Design review of a minibinder against ribosomal protein uL6

The target was large ribosomal subunit protein uL6 from Clostridium botulinum.

Target sequence: MSRVGRLPIAVPAGITVTVTPDNVVTVKGPKGELVKTMHKDINIAVENNEVIVTRPSDQKAHRALHGLTRALINNMVIGVNEGYQKTLELVGVGYRAQLQGKKLVMNLGYSHPVEIEPIEGITFETPAATKVIVKGIDKEKVGAAAADIRKWRLPEPYKGKGIKFENEVIRRKEGKTGKK

Starting binder sequence: DDEEEDRGLIPVIIEAAEELRVAAQNLIDNVNDPEAGGGDPEAWTRQYHIYKFQVIEKAPIVRFLLRALAAD

The predicted pose of the binder on its target:
């Protein structure tokens, strides 16, 4: 059983959590609303400004589903309350990012700029020409949108050129320059 | 008995993996068919994002459950 799965989920002021008999969980907050369906085997109750997640047994399958369900709901609460963001850094001469309206436009050494429209629930910011922030209330959407941006120029191992996550450690290979 | 408990968890993983496979197949079918959405480019694009998001939602669930299988 996951250690996180036993803890009640505190529901901050301004956050509303509702659960249907079919385990459809709706979480509303100042930043928006998320709706997700949880596994049918896990019981979910909202009491005293807390979400209580319980399992029907201590079998490994139920312990795993219990931890998963608790983690998913907790992420929804954080998302609608505080939001999620992921920061990317562009490393390389001439690599630049900017916004055109809501659209992210990057110069990454291709024959044309890379243009990325935000999907529903995602916002891009470019606080510097070499920095992109991906924001949203859905943790998985934010992570996926950030990964999609990074994929355009994965960090290469010799000079570290590419798009990396802010805290990513790039494993570097010794170059071939000393060979000659 | 980790092998016996793993037998209970493996069917849950298979169920989650099948849901992911179906979501991925829907995405692939949409990508490969310009007539998806009834020939309307905006409907095609809406469907694409729906299917892509379903994959995004379901992949981490499979990963979580696989990690639970690997834990002792």
């Amino acid at each position: 059983m996951s250690r996180v799965g036993r803890l009640p989920i505190a529901v901050p002021a301004g956050i509303t959590v509702t659960v249907t008999p079919d385990n459809v969980v709706t979480v509303k907050g100042p930043k928006g609303e998320l709706v997700k369906t949880m596994h049918k085997d896990i019981n979910i109750a909202v009491e005293n400004n807390e979400v209580i997640v319980t399992r029907p047994s201590d079998q490994k399958a139920h312990r795993a589903l219990h931890g998963l369900t608790r983690a998913l709901i907790n992420n929804m609460v954080i998302g609608v309350n505080e939001g999620y963001q992921k920061t990317l850094e562009l490393v390389g001469v001439g690599y630049r990012a900017q916004l055109q309206g809501k659209k992210l436009v990057m110069n990454l050494g291709y024959s044309h700029p890379v243009e990325i429209e935000p999907i529903e629930g995602i916002t891009f910011e470019t606080p510097a020409a070499t920095k992109v922030i991906v924001k949203g209330i859905d943790k998985e959407k934010v992570g996926a949108a950030a990964a999609d941006i990074r994929k355009w120029r994965l960090p290469e191992p010799y000079k570290g050129k590419g798009i990396k996550f802010e805290n990513e450690v790039i494993r570097r290979k010794e170059g071939k320059t000393g060979k000659k | 008995d980790d092998e016996e408990e793993d037998r209970g968890l493996i069917p849950v993983i298979i169920e989650a993996a099948e849901e992911l496979r179906v979501a991925a197949q829907n995405l692939i079918d949409n990508v490969n068919d310009p007539e998806a959405g009834g020939g309307d480019p905006e409907a095609w694009t809406r469907q694409y994002h729906i299917y892509k998001f379903q994959v995004i939602e379901k992949a981490p669930i499979v990963r979580f459950l696989l990690r639970a299988l690997a834990a002792d």

Every gain, loss and unchanged result described here, like every structure, was computed rather than measured.

The first trial made L69G and A71L at the end of the binder's second helix. L69 had formed a backbone hydrogen bond with target K60, which A71 only grazed. The variant ranked worse than the starting design, which remained the current lead. Neither new residue kept a stable contact, and glycine may have loosened the end of the helix.

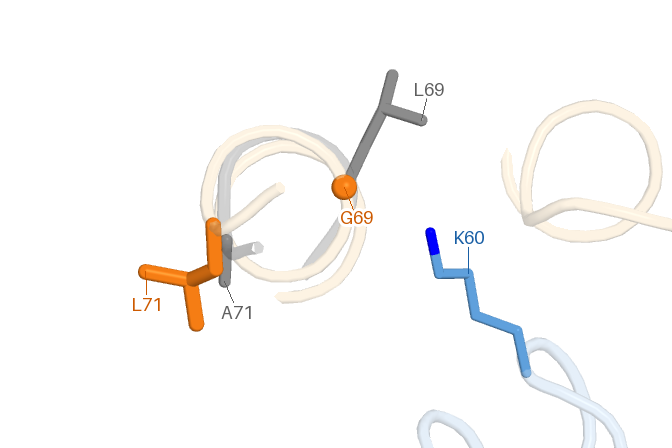
L69G and A71L are shown beside target K60, with old side chains in gray, new ones in orange and target residues in blue. Dashes in these pictures mark polar contacts in a single prediction; the text counts only contacts that most of the models share.

The second trial paired D6Y in the first helix with E57W in the second. D6 had made a salt bridge with target K60, and E57 another with target K36 while lying near the like-charged target D138. By the model, this variant was far less likely to bind. It could not be placed reliably, plausibly because two charge pairs had been traded for bulky rings.

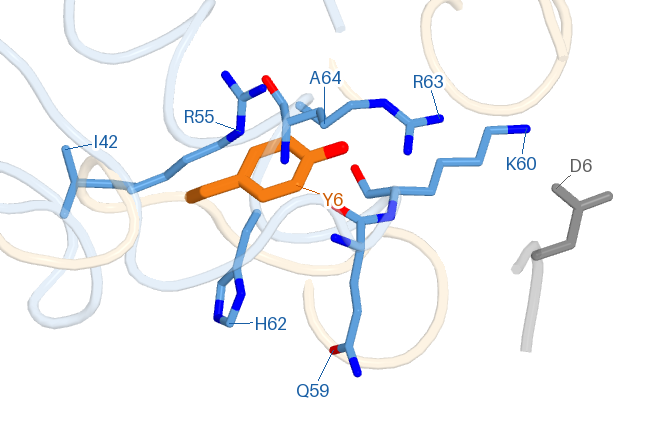
D6Y is overlaid on the earlier design's pose near target Q59, K60 and R63.

Next came F53D and F64W in the second helix, where F53 had rested against target D138 and K141, and F64 against target G67 and L68. The pair ranked worse. D53 formed a salt bridge with target K141, while W64 kept the old contacts, reached target A71 and hydrogen-bonded to the backbone of target A64. Binder I56 also gained target K141, but binder H49 lost target I119 and binder E57 lost its bridge to target K36. Those losses may have outweighed the gains.

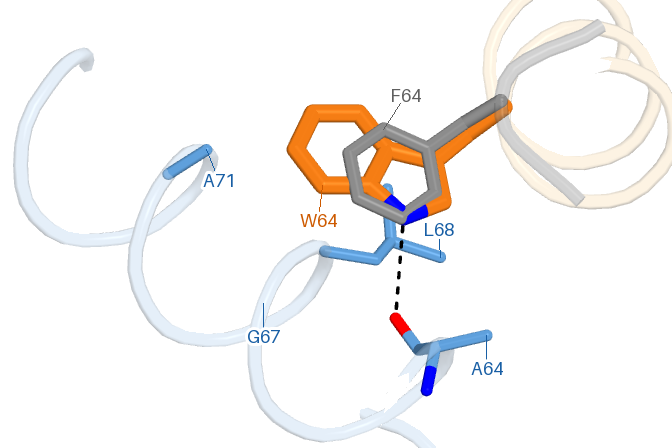
F64W is shown with target A64, G67, L68 and A71.

The fourth trial combined V12W, at a first-helix residue touching target L65, with K52V, at a second-helix residue salt-bridged to target D148. It ranked far worse, and no dependable binding arrangement emerged. Tryptophan may have been too large for the spot, and valine could not supply the lost positive charge.

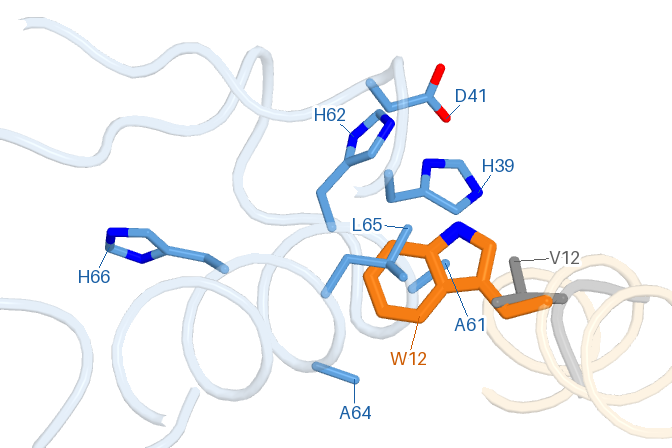
V12W is overlaid on the earlier design's pose near target H39, A61 and L65.

In the fifth trial, E57D shortened the acid paired with target K36, and P60A replaced a second-helix proline lying against target E140. The ranking was essentially unchanged, so the starting design stayed the current lead. D57 kept the bridge without the close approach to target D138, and binder L9 gained target A64. However, A60 only brushed target E140, and binder I56 lost its contact there, so the effects may have cancelled.

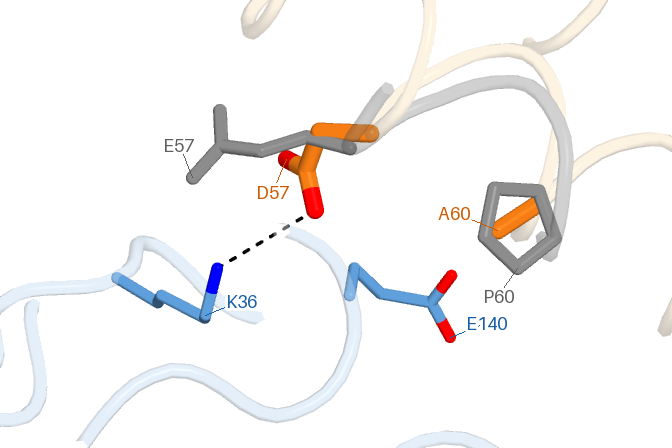
E57D and P60A are shown with target K36 and E140.

D6E and F53E followed, altering the binder's salt bridge to target K60 and the ring beside target D138 and K141. Predicted binding became far less likely, with no trustworthy pose. D6E preserved its charge, so an acid in place of a ring near target D138 seemed the likelier cause, although the trial did not separate them.

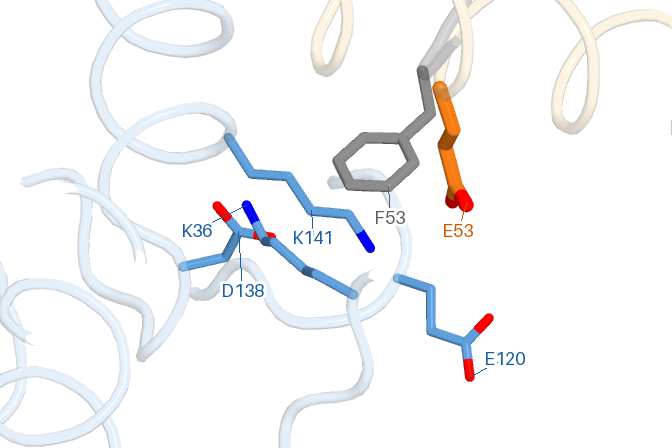
F53E is shown with target K36, E120, D138 and K141.

The seventh trial joined E5T to A71L. In the first helix, E5 had leaned on target K60 and formed a salt bridge with target R63, while A71 had marginal contact with target K60. The result ranked far worse and could not be positioned with confidence. Losing an acid beside two basic residues may have hurt, but A71L could also have contributed.

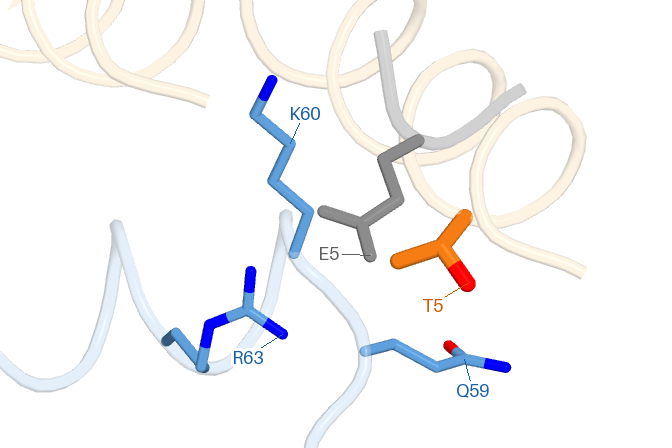
E5T is shown with target Q59, K60 and R63.

The eighth trial introduced K52R and P60V, where lysine had paired with target D148 and proline had touched target E140. This design ranked better and became the current lead, carrying both replacements forward. R52 and V60 kept the same partners, while binder I56 drew back from target A144. The contacts alone did not explain the gain. Arginine may have offered a better bridge geometry, or removing proline may have steadied the helix.

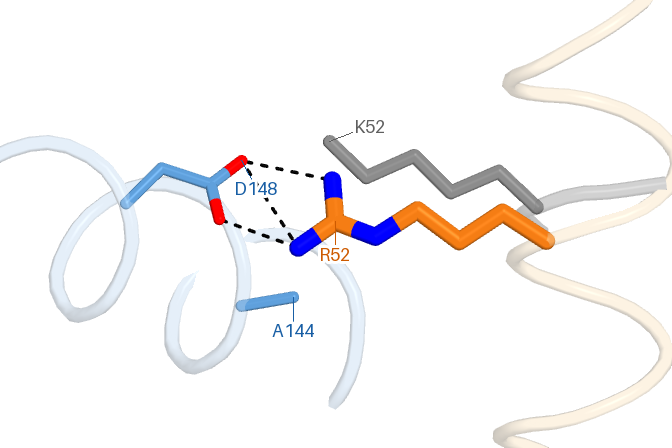
K52R is shown with target A144 and D148.

On that background, the ninth trial made I56K and F64Q. I56, in the second helix, had lightly touched target E140 and A144, and F64 had covered target G67 and L68. The model judged binding far less likely and gave no reliable pose. Both replacements exchanged hydrophobic side chains for polar ones, and glutamine was probably a poor match for the glycine and leucine surface.

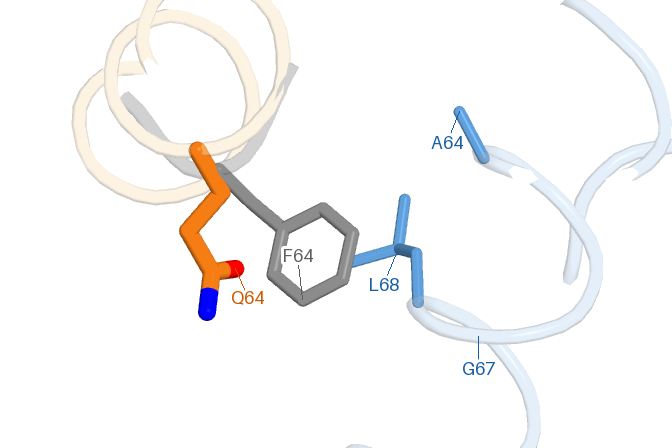
F64Q is overlaid on the earlier design's pose beside target A64, G67 and L68.

The tenth trial tested E57L with A68M, changing the partner of target K36 and a small second-helix residue that skimmed target A64. It ranked far worse than the current lead, and its placement was uncertain. Leucine could not preserve the salt bridge, and methionine may have crowded the target helix.

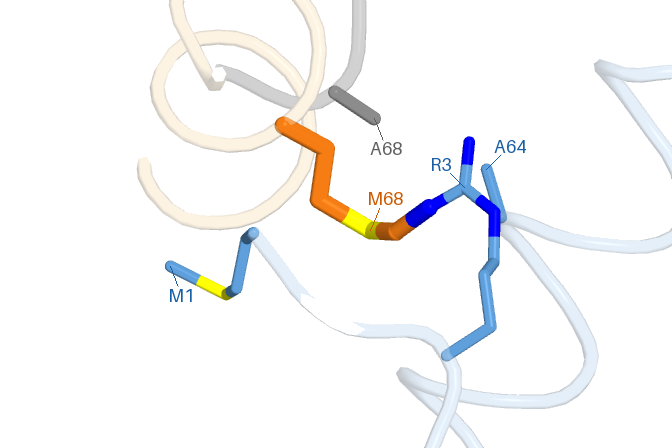
A68M is shown with target M1, R3 and A64.

I56V and E57M were tried next, at the binder's light contact with target E140 and A144 and its bridge to target K36. This variant was less likely to bind, by the model. V56 settled against target A144, and M57 against target K36 and E140. Binder E15 gained a salt bridge to target K40, while binder D72 lost one to target K60. Nonpolar contact at position 57 may have been an inadequate substitute for the charge pair.

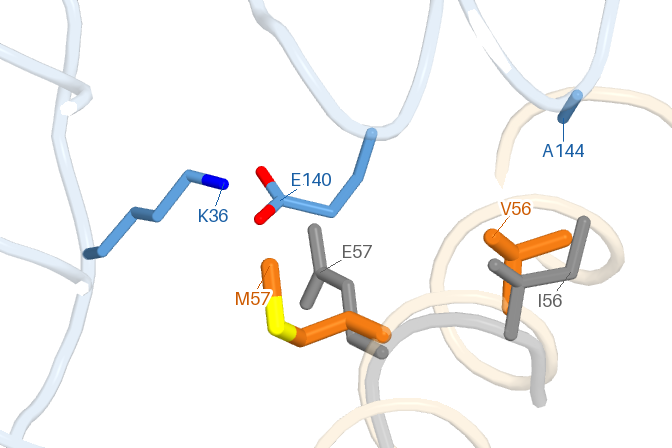
I56V and E57M are shown with target K36, E140 and A144.

The twelfth trial combined L9E and I56N. L9, in the first helix, had nestled against target K60 and A61, while I56 had sat at the edge of target E140 and A144. The ranking was far worse, with no convincing complex. Burying a charge where leucine had been was a likely cost, though asparagine may also have weakened the second helix.

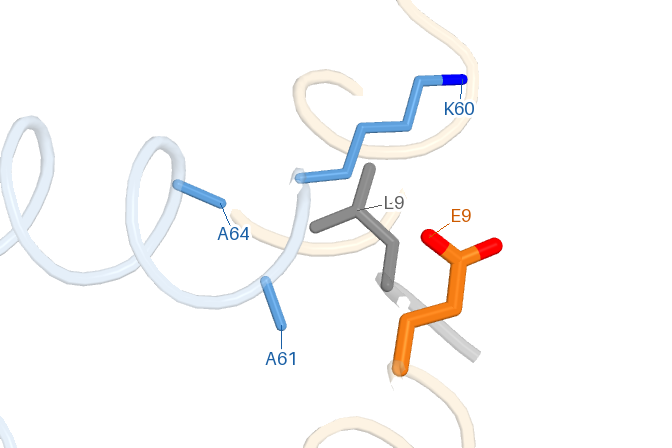
L9E is shown with target K60, A61 and A64.

The thirteenth trial changed the same leucine through L9Q and added F53Q, at a ring that in the current lead contacted target I119, K141 and A144. It too ranked far worse, leaving the binding geometry unresolved. Since both new residues were neutral, the loss of hydrophobic packing appeared damaging even without an added charge.

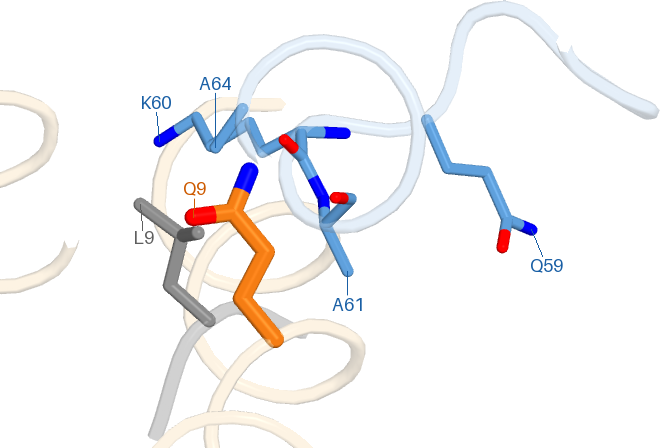
L9Q is overlaid on the earlier design's pose near target Q59, K60, A61 and A64.

E5Q and R52E made up the fourteenth trial. E5 had lain against target K60, and R52 had bridged to target D148. Binding was predicted to be far less likely, and no pose could be trusted. The charge reversal probably turned attraction to target D148 into repulsion, although the share due to E5Q was unknown.

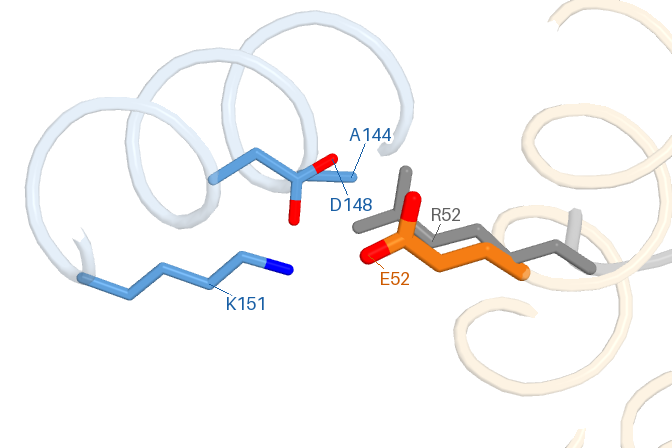
R52E is shown with target A144, D148 and K151.

The fifteenth trial brought together F64R, at the ring over target G67 and L68, and D72W, at the binder's terminal residue, which had touched and salt-bridged target K60. The variant ranked far worse and lacked a credible placement. Arginine presumably suited the nonpolar patch poorly, while tryptophan removed a complementary charge.

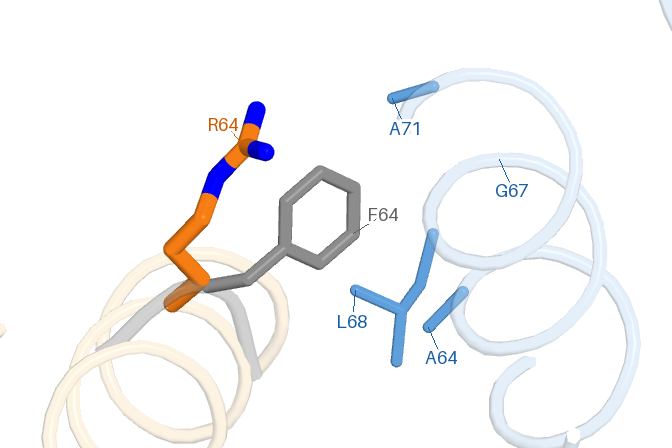
F64R is overlaid on the earlier design's pose beside target A64, G67, L68 and A71.

The sixteenth trial paired P11A with E57D. P11, in the first helix, had no persistent target contact, and E57 still bridged to target K36 close to target D138. The design ranked far better and became the current lead. A11 likewise made no lasting contact, D57 kept the bridge without the nearby like charge, and binder E5 gained contact with target Q59. Reduced repulsion and a more regular first helix were both plausible reasons. E57D had given no net gain alongside P60A, which suggested a role for P11A, but neither replacement was tested alone.

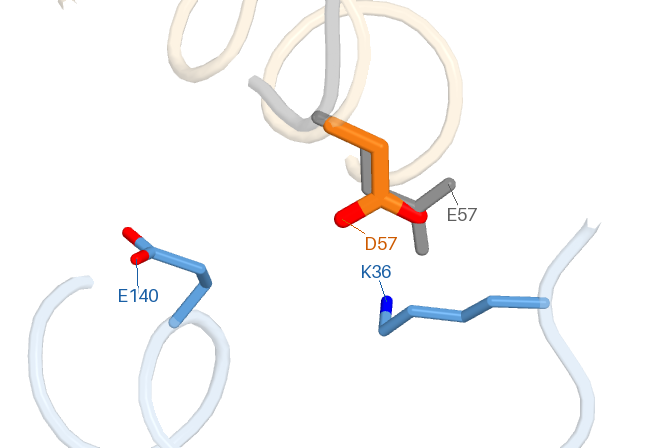
E57D is shown with target K36 and E140.

That design, carrying P11A, K52R, E57D and P60V, was the best overall. It ranked far better than the start, and its interface was predicted with confidence.

Final binder sequence: DDEEEDRGLIAVIIEAAEELRVAAQNLIDNVNDPEAGGGDPEAWTRQYHIYRFQVIDKAVIVRFLLRALAAD

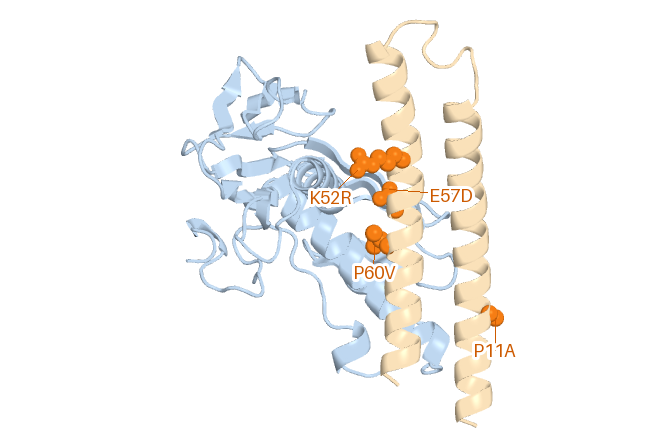
The final complex is shown with the target in pale blue, the binder in pale orange and the side chains that differ from the start as orange spheres.

The predictions favored a hydrophobic binder face spanning both helices. On the first, L9 met target K60, A61 and A64, and V12 met target L65. On the second, F53 lay against target I119, K141 and A144, with binder H49 also touching target I119. Binder I56 and V60 contacted target E140, while binder I61, F64 and L65 together covered target A64, G67 and L68.

Around that face, the model favored complementary charges: a basic residue at binder position 52 for target D148, and an acid at 57, aspartate in the best design, for target K36. Binder E5, D6 and D72 gathered around target K60 and R63, and binder E15 paired with target K40. Both improvements also removed a proline from a helix, leaving alanine at 11 and valine at 60.

Because replacements always came in pairs, the preferences at single positions remained inferences. Within that limit, the predictions argued against polar or charged side chains at binder positions 9, 53, 56 and 64, against losing the charges at 5, 6, 52, 57 and 72, and more tentatively against extra bulk at 12, 68 and 71.